# Mutating a minibinder against a Thiomonas OmpH protein

An arginine on a helical stretch of the target sat at the edge of the starting interface, offering hydrogen bonds beside a run of hydrophobic side chains. The target was an OmpH family outer membrane protein from an unclassified Thiomonas, and the binder had 78 residues. All structures and binding effects here came from computation, not measurement.

Target sequence: MAHSPLPSSLVPENAKARGLPALARALRQALRPLLCAAMLGSAGLAQAAGAPARIGYIDIERVLQESAPARQEAQQLRQEFLPRSQKIKAMEQDLAAQRAKLQDNSLVMSEDQRITARTRITELAQHIQDAKQAFNEDLDTQRSADIQSLLKRARLVVKRIAAQRHLDAVFQSAVYIDPKLDLTNTVIQALAQPGAGKDAKP

Starting binder: MKRKELESGDLRLVFEKDDDGKIKITFYYKDEDGNPKTLTYEGDDADDSVIDSAYMYFGLLAPQLKIPYKEFKRFVRR

The predicted pose of the binder on its target:
């Protein structure tokens, strides 16, 4: 049975702590507009009341990476895109075979035959590159839709927790937060339950 | 020679770029059985093909990491 040199089960080595900040920063850039809006909204509430405002915090990047719905969306995305990646791989193998055939047979080919073969190789190489670009653009589009869907669900879960704990605001960004105010693990656990964060009954 | 790393969970990516613009992207990961595996892409940074191939496998290998294509490409080329 012929096997692709591509491993079908691509599981990386254990993570090193040094890489996590760089990866988290890349994800934060995609979410920056939401973070800025949340910070601006909280300052006014603290000045209006005689009693101190009650606040919470969530690390939205952890919710988007670690929550059960996030993992389910990732798995579904892999299942949807895997056949396209296999088709692209098959085209790459065909291209390699066509190049090898030209190289091996060039001495017995006419000039017209060599020109035709080079043209077909060039056209196939362009089709492969176009397919890769389309794949990656479609992947980004689906990831963006998945992020928006998960943020909507997380927002509903946060709203429910805020009501239960009588919170006035929940921040997505802070220079410092007391760990007692950090709702991130609570939100992740709440999102693990079926139907959480949908327009479903509590 | 520039060298950059990204790590998340069991995934480690090593990006290398020499002064001539040759790039090498290496994935260190574990398969479904937990066995360590390595996958390498090499090419010229002016050729999107190697970056696009690496991003395809990154997207399949770690879809939960939700890194946009433009950000990945920019990171490789820096």
């Amino acid at each position: 049975m012929a096997h692709s040199p591509l491993p079908s089960s691509l599981v990386p080595e254990n993570a090193k702590a040094r890489g996590l900040p760089a990866l988290a920063r890349a994800l934060r850039q995609a979410l920056r507009p939401l973070l800025c809006a949340a910070m601006l909204g909280s300052a006014g509430l603290a000045q209006a009341a005689g009693a101190p405002a009650r606040i919470g915090y969530i690390d939205i990047e952890r919710v988007l990476q670690e929550s059960a719905p996030a993992r389910q969306e990732a798995q579904q995305l892999r299942q949807e895109f895997l056949p396209r990646s296999q088709k692209i791989k098959a085209m790459e193998q065909d291209l390699a075979a066509q190049r090898a055939k030209l190289q091996d047979n060039s001495l017995v080919m006419s000039e017209d035959q060599r020109i035709t073969a080079r043209t077909r190789i060039t056209e196939l190489a362009q089709h492969i590159q176009d397919a890769k670009q389309a794949f990656n653009e479609d992947l980004d589009t689906q990831r963006s839709a998945d992020i928006q869907s998960l943020l909507k669900r997380a927002r509903l879960v946060v709203k429910r927790i805020a009501a239960q704990r009588h919170l006035d605001a929940v921040f997505q960004s802070a220079v410092y937060i007391d760990p007692k105010l950090d709702l991130t693990n609570t939100v992740i656990q709440a999102l693990a339950q079926p139907g959480a964060g949908k327009d479903a009954k509590p | 020679m520039k060298r950059k790393e990204l790590e998340s969970g069991d995934l480690r990516l090593v990006f290398e770029k020499d002064d001539d613009g040759k790039i090498k992207i290496t994935f260190y990961y574990k398969d479904e059985d937990g066995n360590p595996k390595t996958l390498t892409y090499e090419g010229d940074d002016a050729d999107d093909s190697v970056i696009d191939s690496a991003y395809m496998y990154f997207g399949l290998l770690a879809p939960q990491l939700k890194i946009p294509y433009k950000e990945f490409k920019r990171f490789v080329r820096r």

That arginine was the target's Arg143, which hydrogen-bonded to the binder's Tyr55 and Ile67. The binder's first helix also rested Met56 and Leu60 against the target's Phe135, while the following loop reached Ala74 and Ile147. Each variant was built on the best design so far, the incumbent, and compared with it. Mutations always refer to the binder.

## D10N + D31N

The predicted effect of D10N + D31N on binding was neutral. Neither position, one in a loop and one in the third strand, touched the target steadily before or after, so removing their charges probably mattered little. The pose shifted, breaking the hydrogen bond from the binder's Ser49 to the target's Gln129. The starting design remained the incumbent.

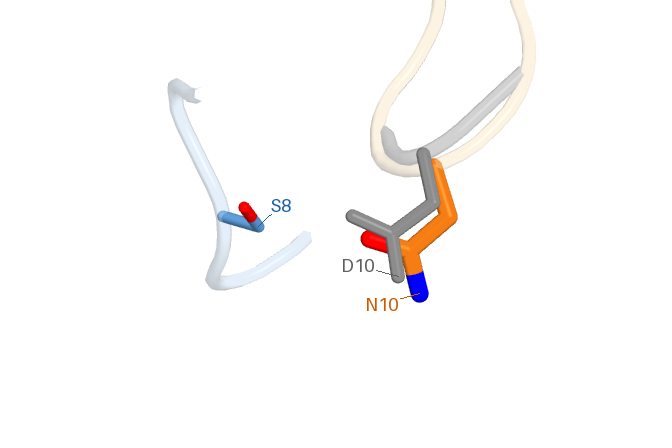
D10N near the target's Ser8, with the old binder overlaid on the new pose, the old side chain gray, the new one orange and target residues blue. Dashes in these pictures mark polar contacts in a single prediction; some don't hold up in repeat predictions, and the text doesn't count them.

## Y41F + L65M

Predicted affinity was maintained following Y41F + L65M. Position 41 stayed clear of the target. In the loop, Leu65 had packed against the target's Leu23, whereas methionine only grazed Arg143, suggesting that the Leu23 contact was dispensable. Neither mutation was kept.

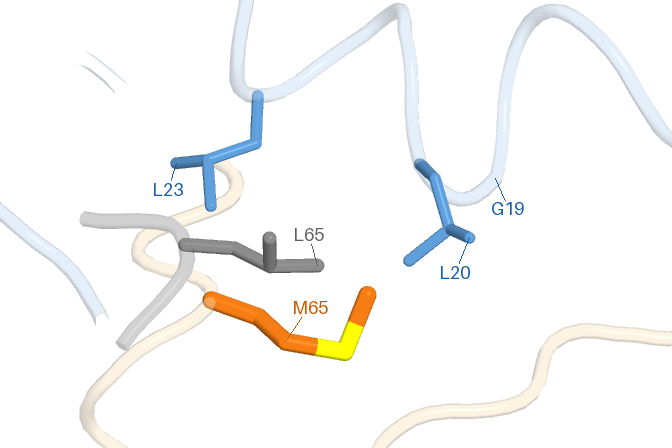
L65M with the target's Gly19, Leu20 and Leu23.

## G9N + D31W

G9N + D31W was predicted to leave complex formation unaffected. Loop position 9 made no steady contact either way. Trp31 reached the target's Leu82, and the binder's Ile67 picked up Leu27, but this extra hydrophobic packing brought no predicted advantage, and the incumbent stood.

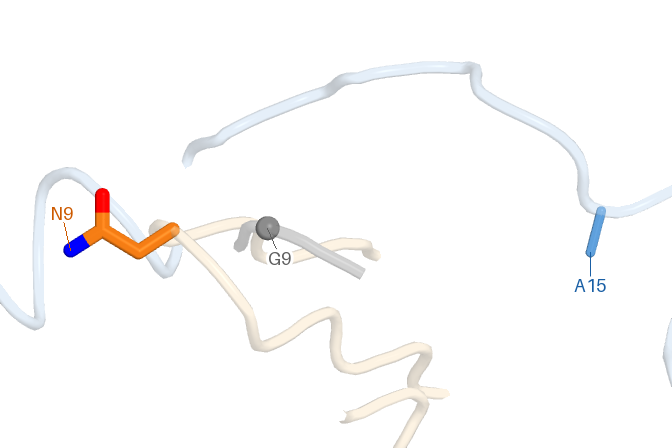
G9N beside the target's Ala15.

## M56W + G59Q

After M56W + G59Q, the binder was predicted to bind far more loosely, and no reliable pose emerged. Met56 had nestled among the target's Ser85, Ile88, Lys132 and Phe135, while Gly59 lay just against Leu77, Leu139 and Arg143. Both mutations added bulk to the contact face of the first helix, so crowding was plausible, though either could have been responsible. The pair was dropped.

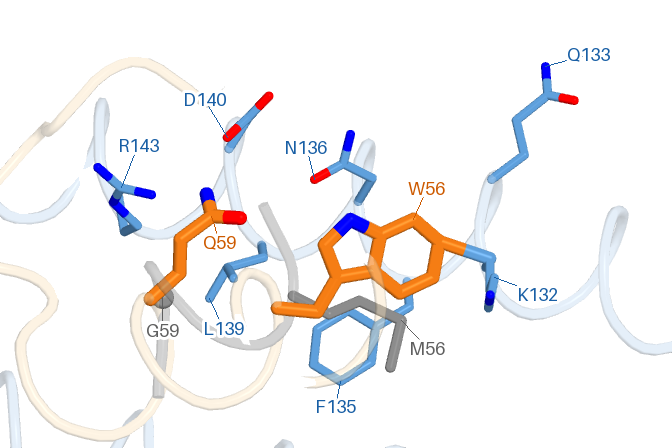
M56W + G59Q with target residues including Lys132, Phe135, Leu139 and Arg143.

## S53Q

The computed effect of S53Q on binding was strongly detrimental. Ser53, in the first helix, had hydrogen-bonded to the target's Lys132. Glutamine can form such bonds too, but its greater length may not have fitted. The complex could not be modelled with confidence, leaving that explanation tentative, and serine stayed.

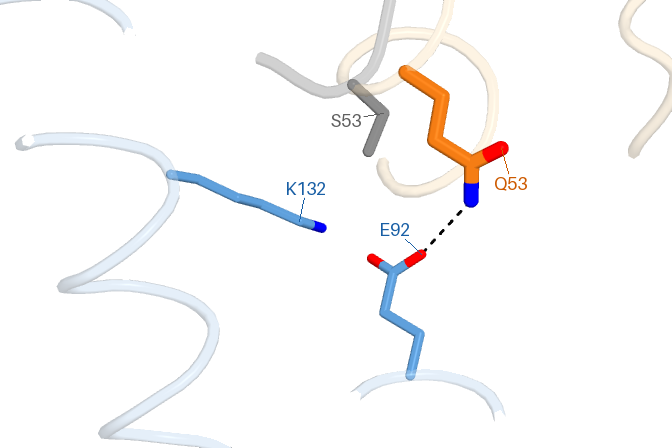
S53Q with the target's Glu92 and Lys132.

## D10G + Y28F

Modelled affinity held steady following D10G + Y28F. The loop and third-strand positions involved had no lasting target contacts in either form. The bond between the binder's Ser49 and the target's Gln129 again disappeared without apparent cost, and the incumbent was unchanged.

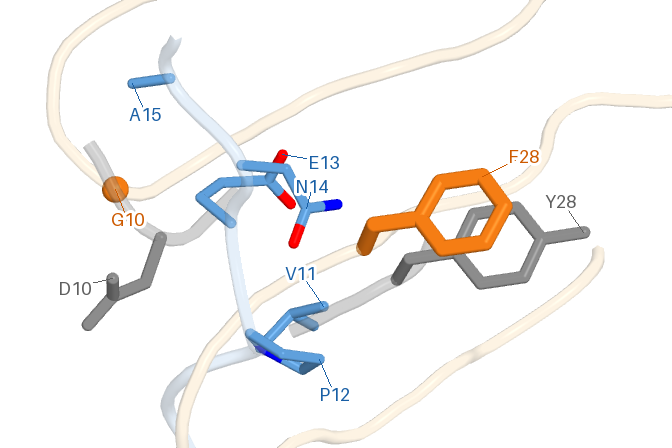
D10G + Y28F with the target's Val11 through Ala15.

## S8T

S8T was expected to disfavor complex formation. Ser8, in the first strand, had brushed the target's Leu20, and threonine made no steady contact. The binder's Ser49 also lost Gln129, but neutral variants had shared that loss, so the contacts did not explain the result well. Serine was retained.

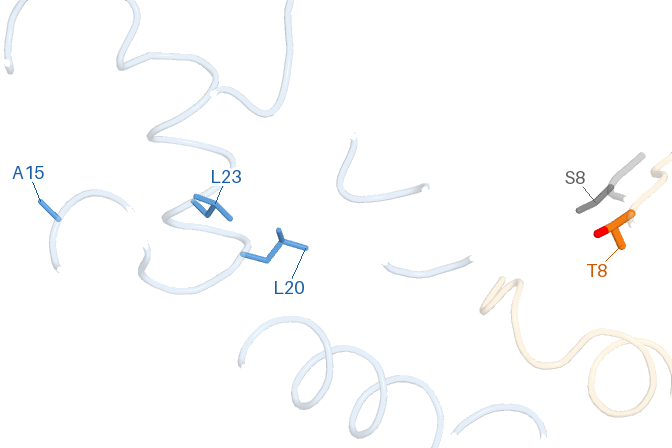
S8T with the target's Ala15, Leu20 and Leu23.

## K30Y

After K30Y, the binder was expected to bind as before. Neither lysine nor tyrosine at this third-strand position engaged the target, so the new ring apparently had nothing to work with. It was not adopted.

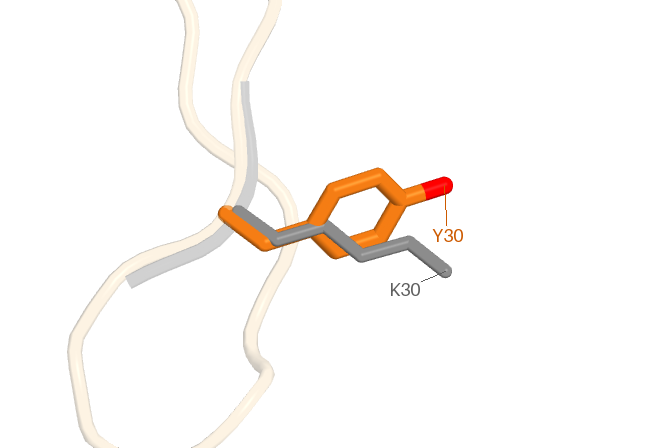
K30Y, with the old binder overlaid on the new pose and no target residue close enough to draw.

## Q64F + K66F

The predicted effect of Q64F + K66F on binding was favorable. The binder's Gln64 had only skimmed the target, but Phe64 settled among its Leu64, Ala70, Glu73, Asp146, Ile147 and Leu150. Position 66 traded a salt bridge with Glu73 for packing along Asp140, Arg143, Ser144 and Ile147.

Covering nonpolar surface with these loop residues probably outweighed the lost charge pair, although the two mutations were not separated. The binder's Pro63 also gained packing on Leu77 and a backbone hydrogen bond with Arg143. This variant became the incumbent.

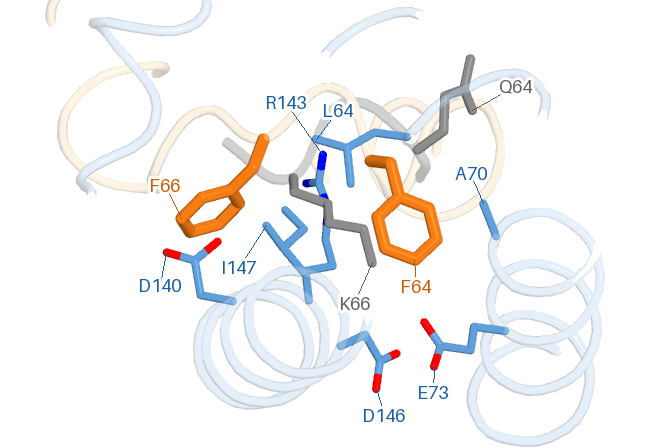
Q64F + K66F with target residues including Leu64, Ala70, Glu73, Arg143 and Ile147.

## G59D

Predicted affinity fell sharply following G59D. Where glycine had left the helix surface bare, aspartate packed on the target's Leu139 and formed a salt bridge with Arg143, but the binder adopted a different pose. The side chain may have been too large for the original fit, and a carboxylate is a poor neighbor for leucine. Glycine stayed.

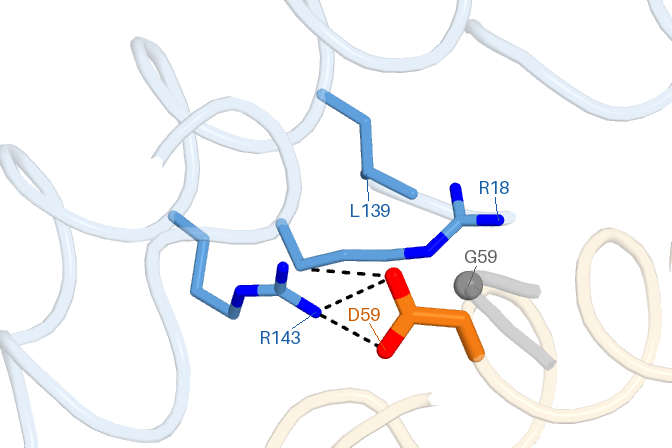
G59D with the target's Arg18, Leu139 and Arg143.

## E5R + S8T

E5R + S8T was predicted to disfavor complex formation. Position 5 made no steady contact either way. In this incumbent, Ser8 hydrogen-bonded to the target's Gln65, and threonine did not. Bonds from the binder's Tyr55 to Arg143 and Leu61 to Arg78 also broke. S8T had already fared worse alone, making it the likelier cause, and both mutations were discarded.

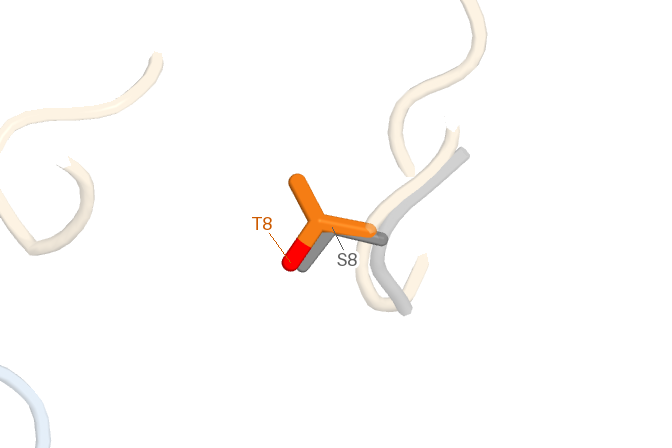
S8T, with the old binder overlaid on the new pose and no target residue within drawing range.

## L60I + L65M

After L60I + L65M, the binder was predicted to bind more loosely. Both positions kept their backbone hydrogen bonds, to the target's Arg78 and Arg143 respectively, and Ile60 added packing on Arg78 and Phe135. However, the binder's Tyr55 lost its bond to Arg143, Leu61 its bond to Arg78, and Pro63 its packing on Leu77. Beta-branched isoleucine may have unsettled the end of the helix, though it was not tested alone. The incumbent stood.

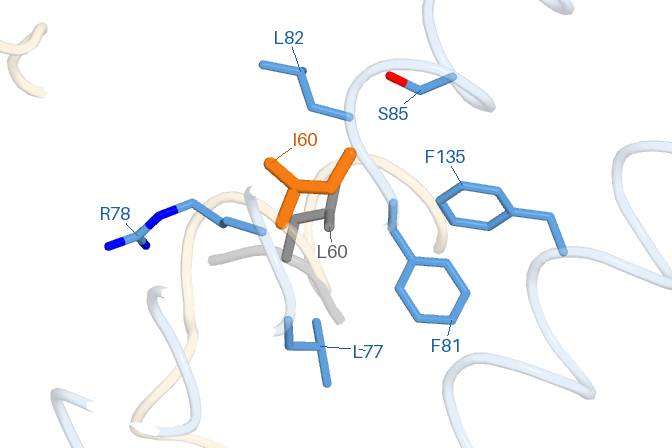
L60I with target residues including Arg78, Phe81, Leu82 and Phe135.

## Y57D

The modelled effect of Y57D on binding was favorable. Tyr57 had no steady partner in the incumbent, whereas aspartate formed a salt bridge with the target's Lys89. The binder's Leu60 also gained packing on Leu82, while Phe64 lost the target's Leu64. Putting an idle helix position to work against a nearby positive charge probably explained the gain, and Y57D was carried forward.

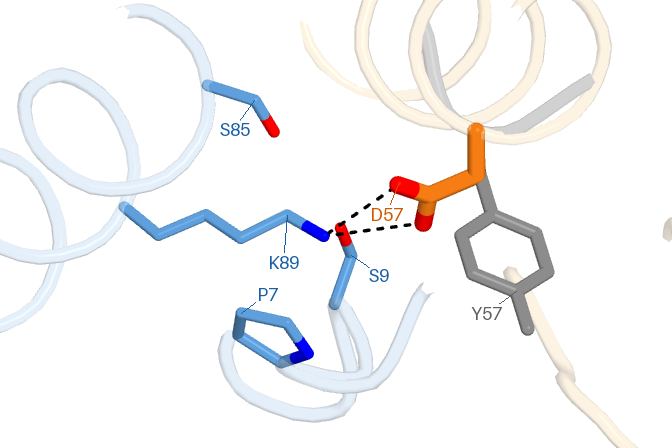
Y57D with the target's Pro7, Ser9, Ser85 and Lys89, and the old binder overlaid on the new pose.

## Y29D + Y41I + E42M

Computed affinity decreased following Y29D + Y41I + E42M. None of these strand positions had touched the target steadily. In a different pose, Met42 packed on the target's Leu6, Ile41 grazed it, and Asp29 grazed Asn14. Removing two tyrosines may have disturbed the binder's sheet, but the contacts identified no single cause. None was kept.

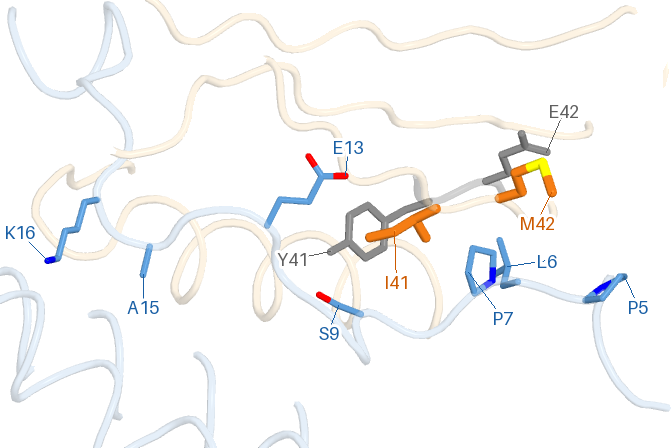
E42M and Y41I with target residues including Pro5, Leu6 and Pro7.

## D52Y + R74L

D52Y + R74L was predicted to disfavor complex formation, and strongly. Position 74, in the second helix, stayed off the interface. Tyr52 still contacted the target's Lys132 and Asn136 but lacked aspartate's hydrogen bond to Gln129, and the neighboring Ser53 lost its bond to Lys132. A small acid probably suited this polar patch better than a bulky ring, although R74L could have contributed. The variant was set aside.

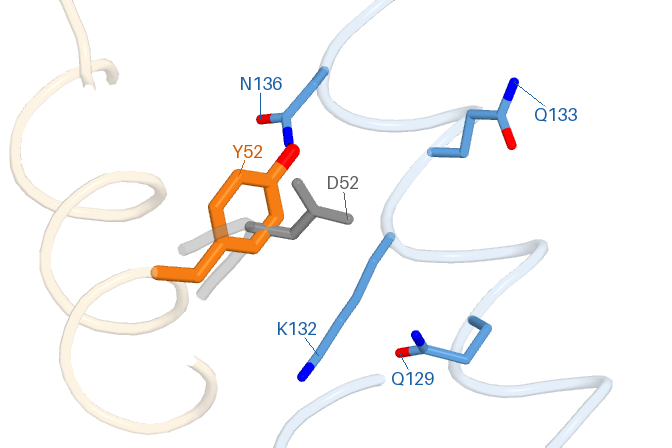
D52Y with the target's Gln129, Lys132, Gln133 and Asn136.

## F58M + F66P + P68S

After F58M + F66P + P68S, the binder was predicted to bind tighter. Positions 58 and 68 still only brushed the target's Arg143 and Asp140 respectively. Pro66 gave up phenylalanine's packing, merely grazing Arg143 and Ile147, while the binder's Ile67 gained a backbone hydrogen bond with Arg143. Moving the proline may have shaped the loop better around that arginine, but no mutation could be credited individually. All three entered the incumbent.

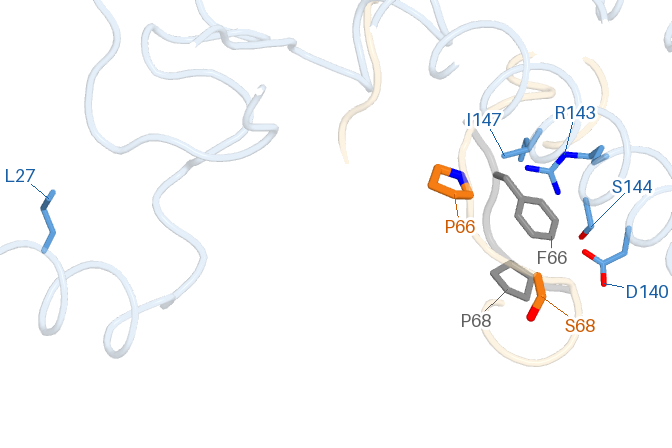
F66P and P68S with the target's Leu27, Asp140, Arg143, Ser144 and Ile147.

## G59V + Y69T

The predicted effect of G59V + Y69T on binding was severely detrimental. Val59 packed on the target's Leu139 and Arg143, which glycine had scarcely touched. In the second helix, Thr69 hydrogen-bonded to Asp140 but lost tyrosine's packing on Glu137 and Asp140. Every replacement of Gly59 had now accompanied a large predicted loss, pointing to a lack of room there, though Y69T may have added to it. Both were rejected.

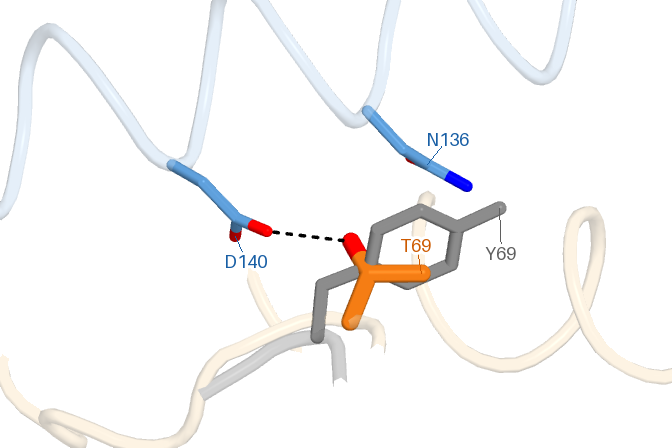
Y69T with the target's Asn136 and Asp140, and the old binder overlaid on the new pose.

## A62F + I67L

Predicted affinity increased following A62F + I67L. Ala62 had barely reached the target's Arg143, whereas Phe62 made a backbone hydrogen bond with it, and Leu67 preserved the one Ile67 had made. The binder's Leu60 gained packing on Phe135, while Met56 lost a backbone bond with Asn136. Neither new side chain packed on the target, so the pair may have acted through loop shape. Both were kept.

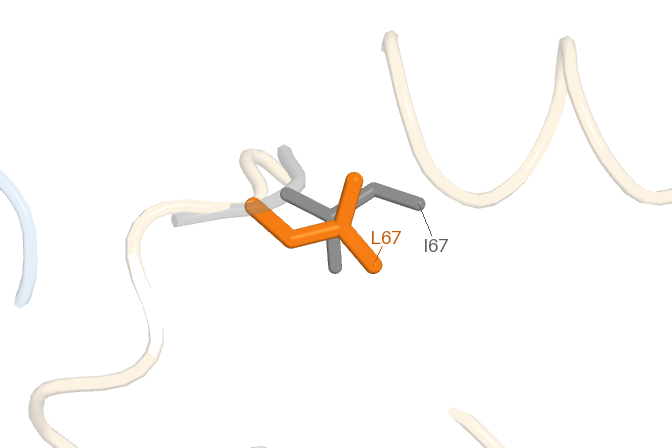
I67L, with no target residue near enough to draw.

## The final design

That variant was the best overall, with a confidently modelled interface and far better predicted binding than the start. It carried Y57D + F58M + A62F + Q64F + K66P + I67L + P68S.

Final binder: MKRKELESGDLRLVFEKDDDGKIKITFYYKDEDGNPKTLTYEGDDADDSVIDSAYMDMGLLFPFLPLSYKEFKRFVRR

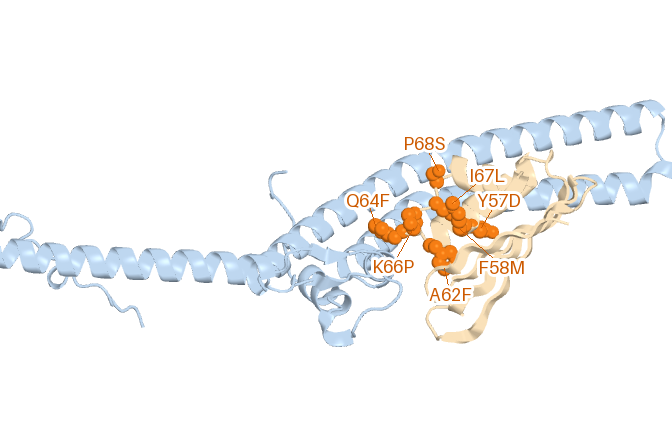
The whole final complex, with the target pale blue, the binder pale orange and side chains that differ from the start shown as orange spheres.

## What this target wanted from a binder

The predictions favored a binder loop that met the target's Arg143 through backbone hydrogen bonds, at positions 62, 63, 65 and 67, with an aromatic residue at 64 filling the patch around Ala70, Ile147 and Leu150. Position 66 needed neither a charge nor an aromatic ring.

Along the first helix, they favored small polar residues at 49, 52 and 53 facing the target's Gln129 and Lys132, and an acid at 57 opposite Lys89. Hydrophobic Met56 and Leu60 covered Phe135, while Tyr55 and Tyr69 engaged Asn136 and Asp140. Some of these residues were never varied, or changed only alongside others, so their requirements were less certain.

The predictions argued against replacing Gly59, lengthening Ser53 or putting threonine at 8, and more tentatively against bulky aromatics at 52 and 56. Mutations on the sheet and its connecting loops brought no predicted gain.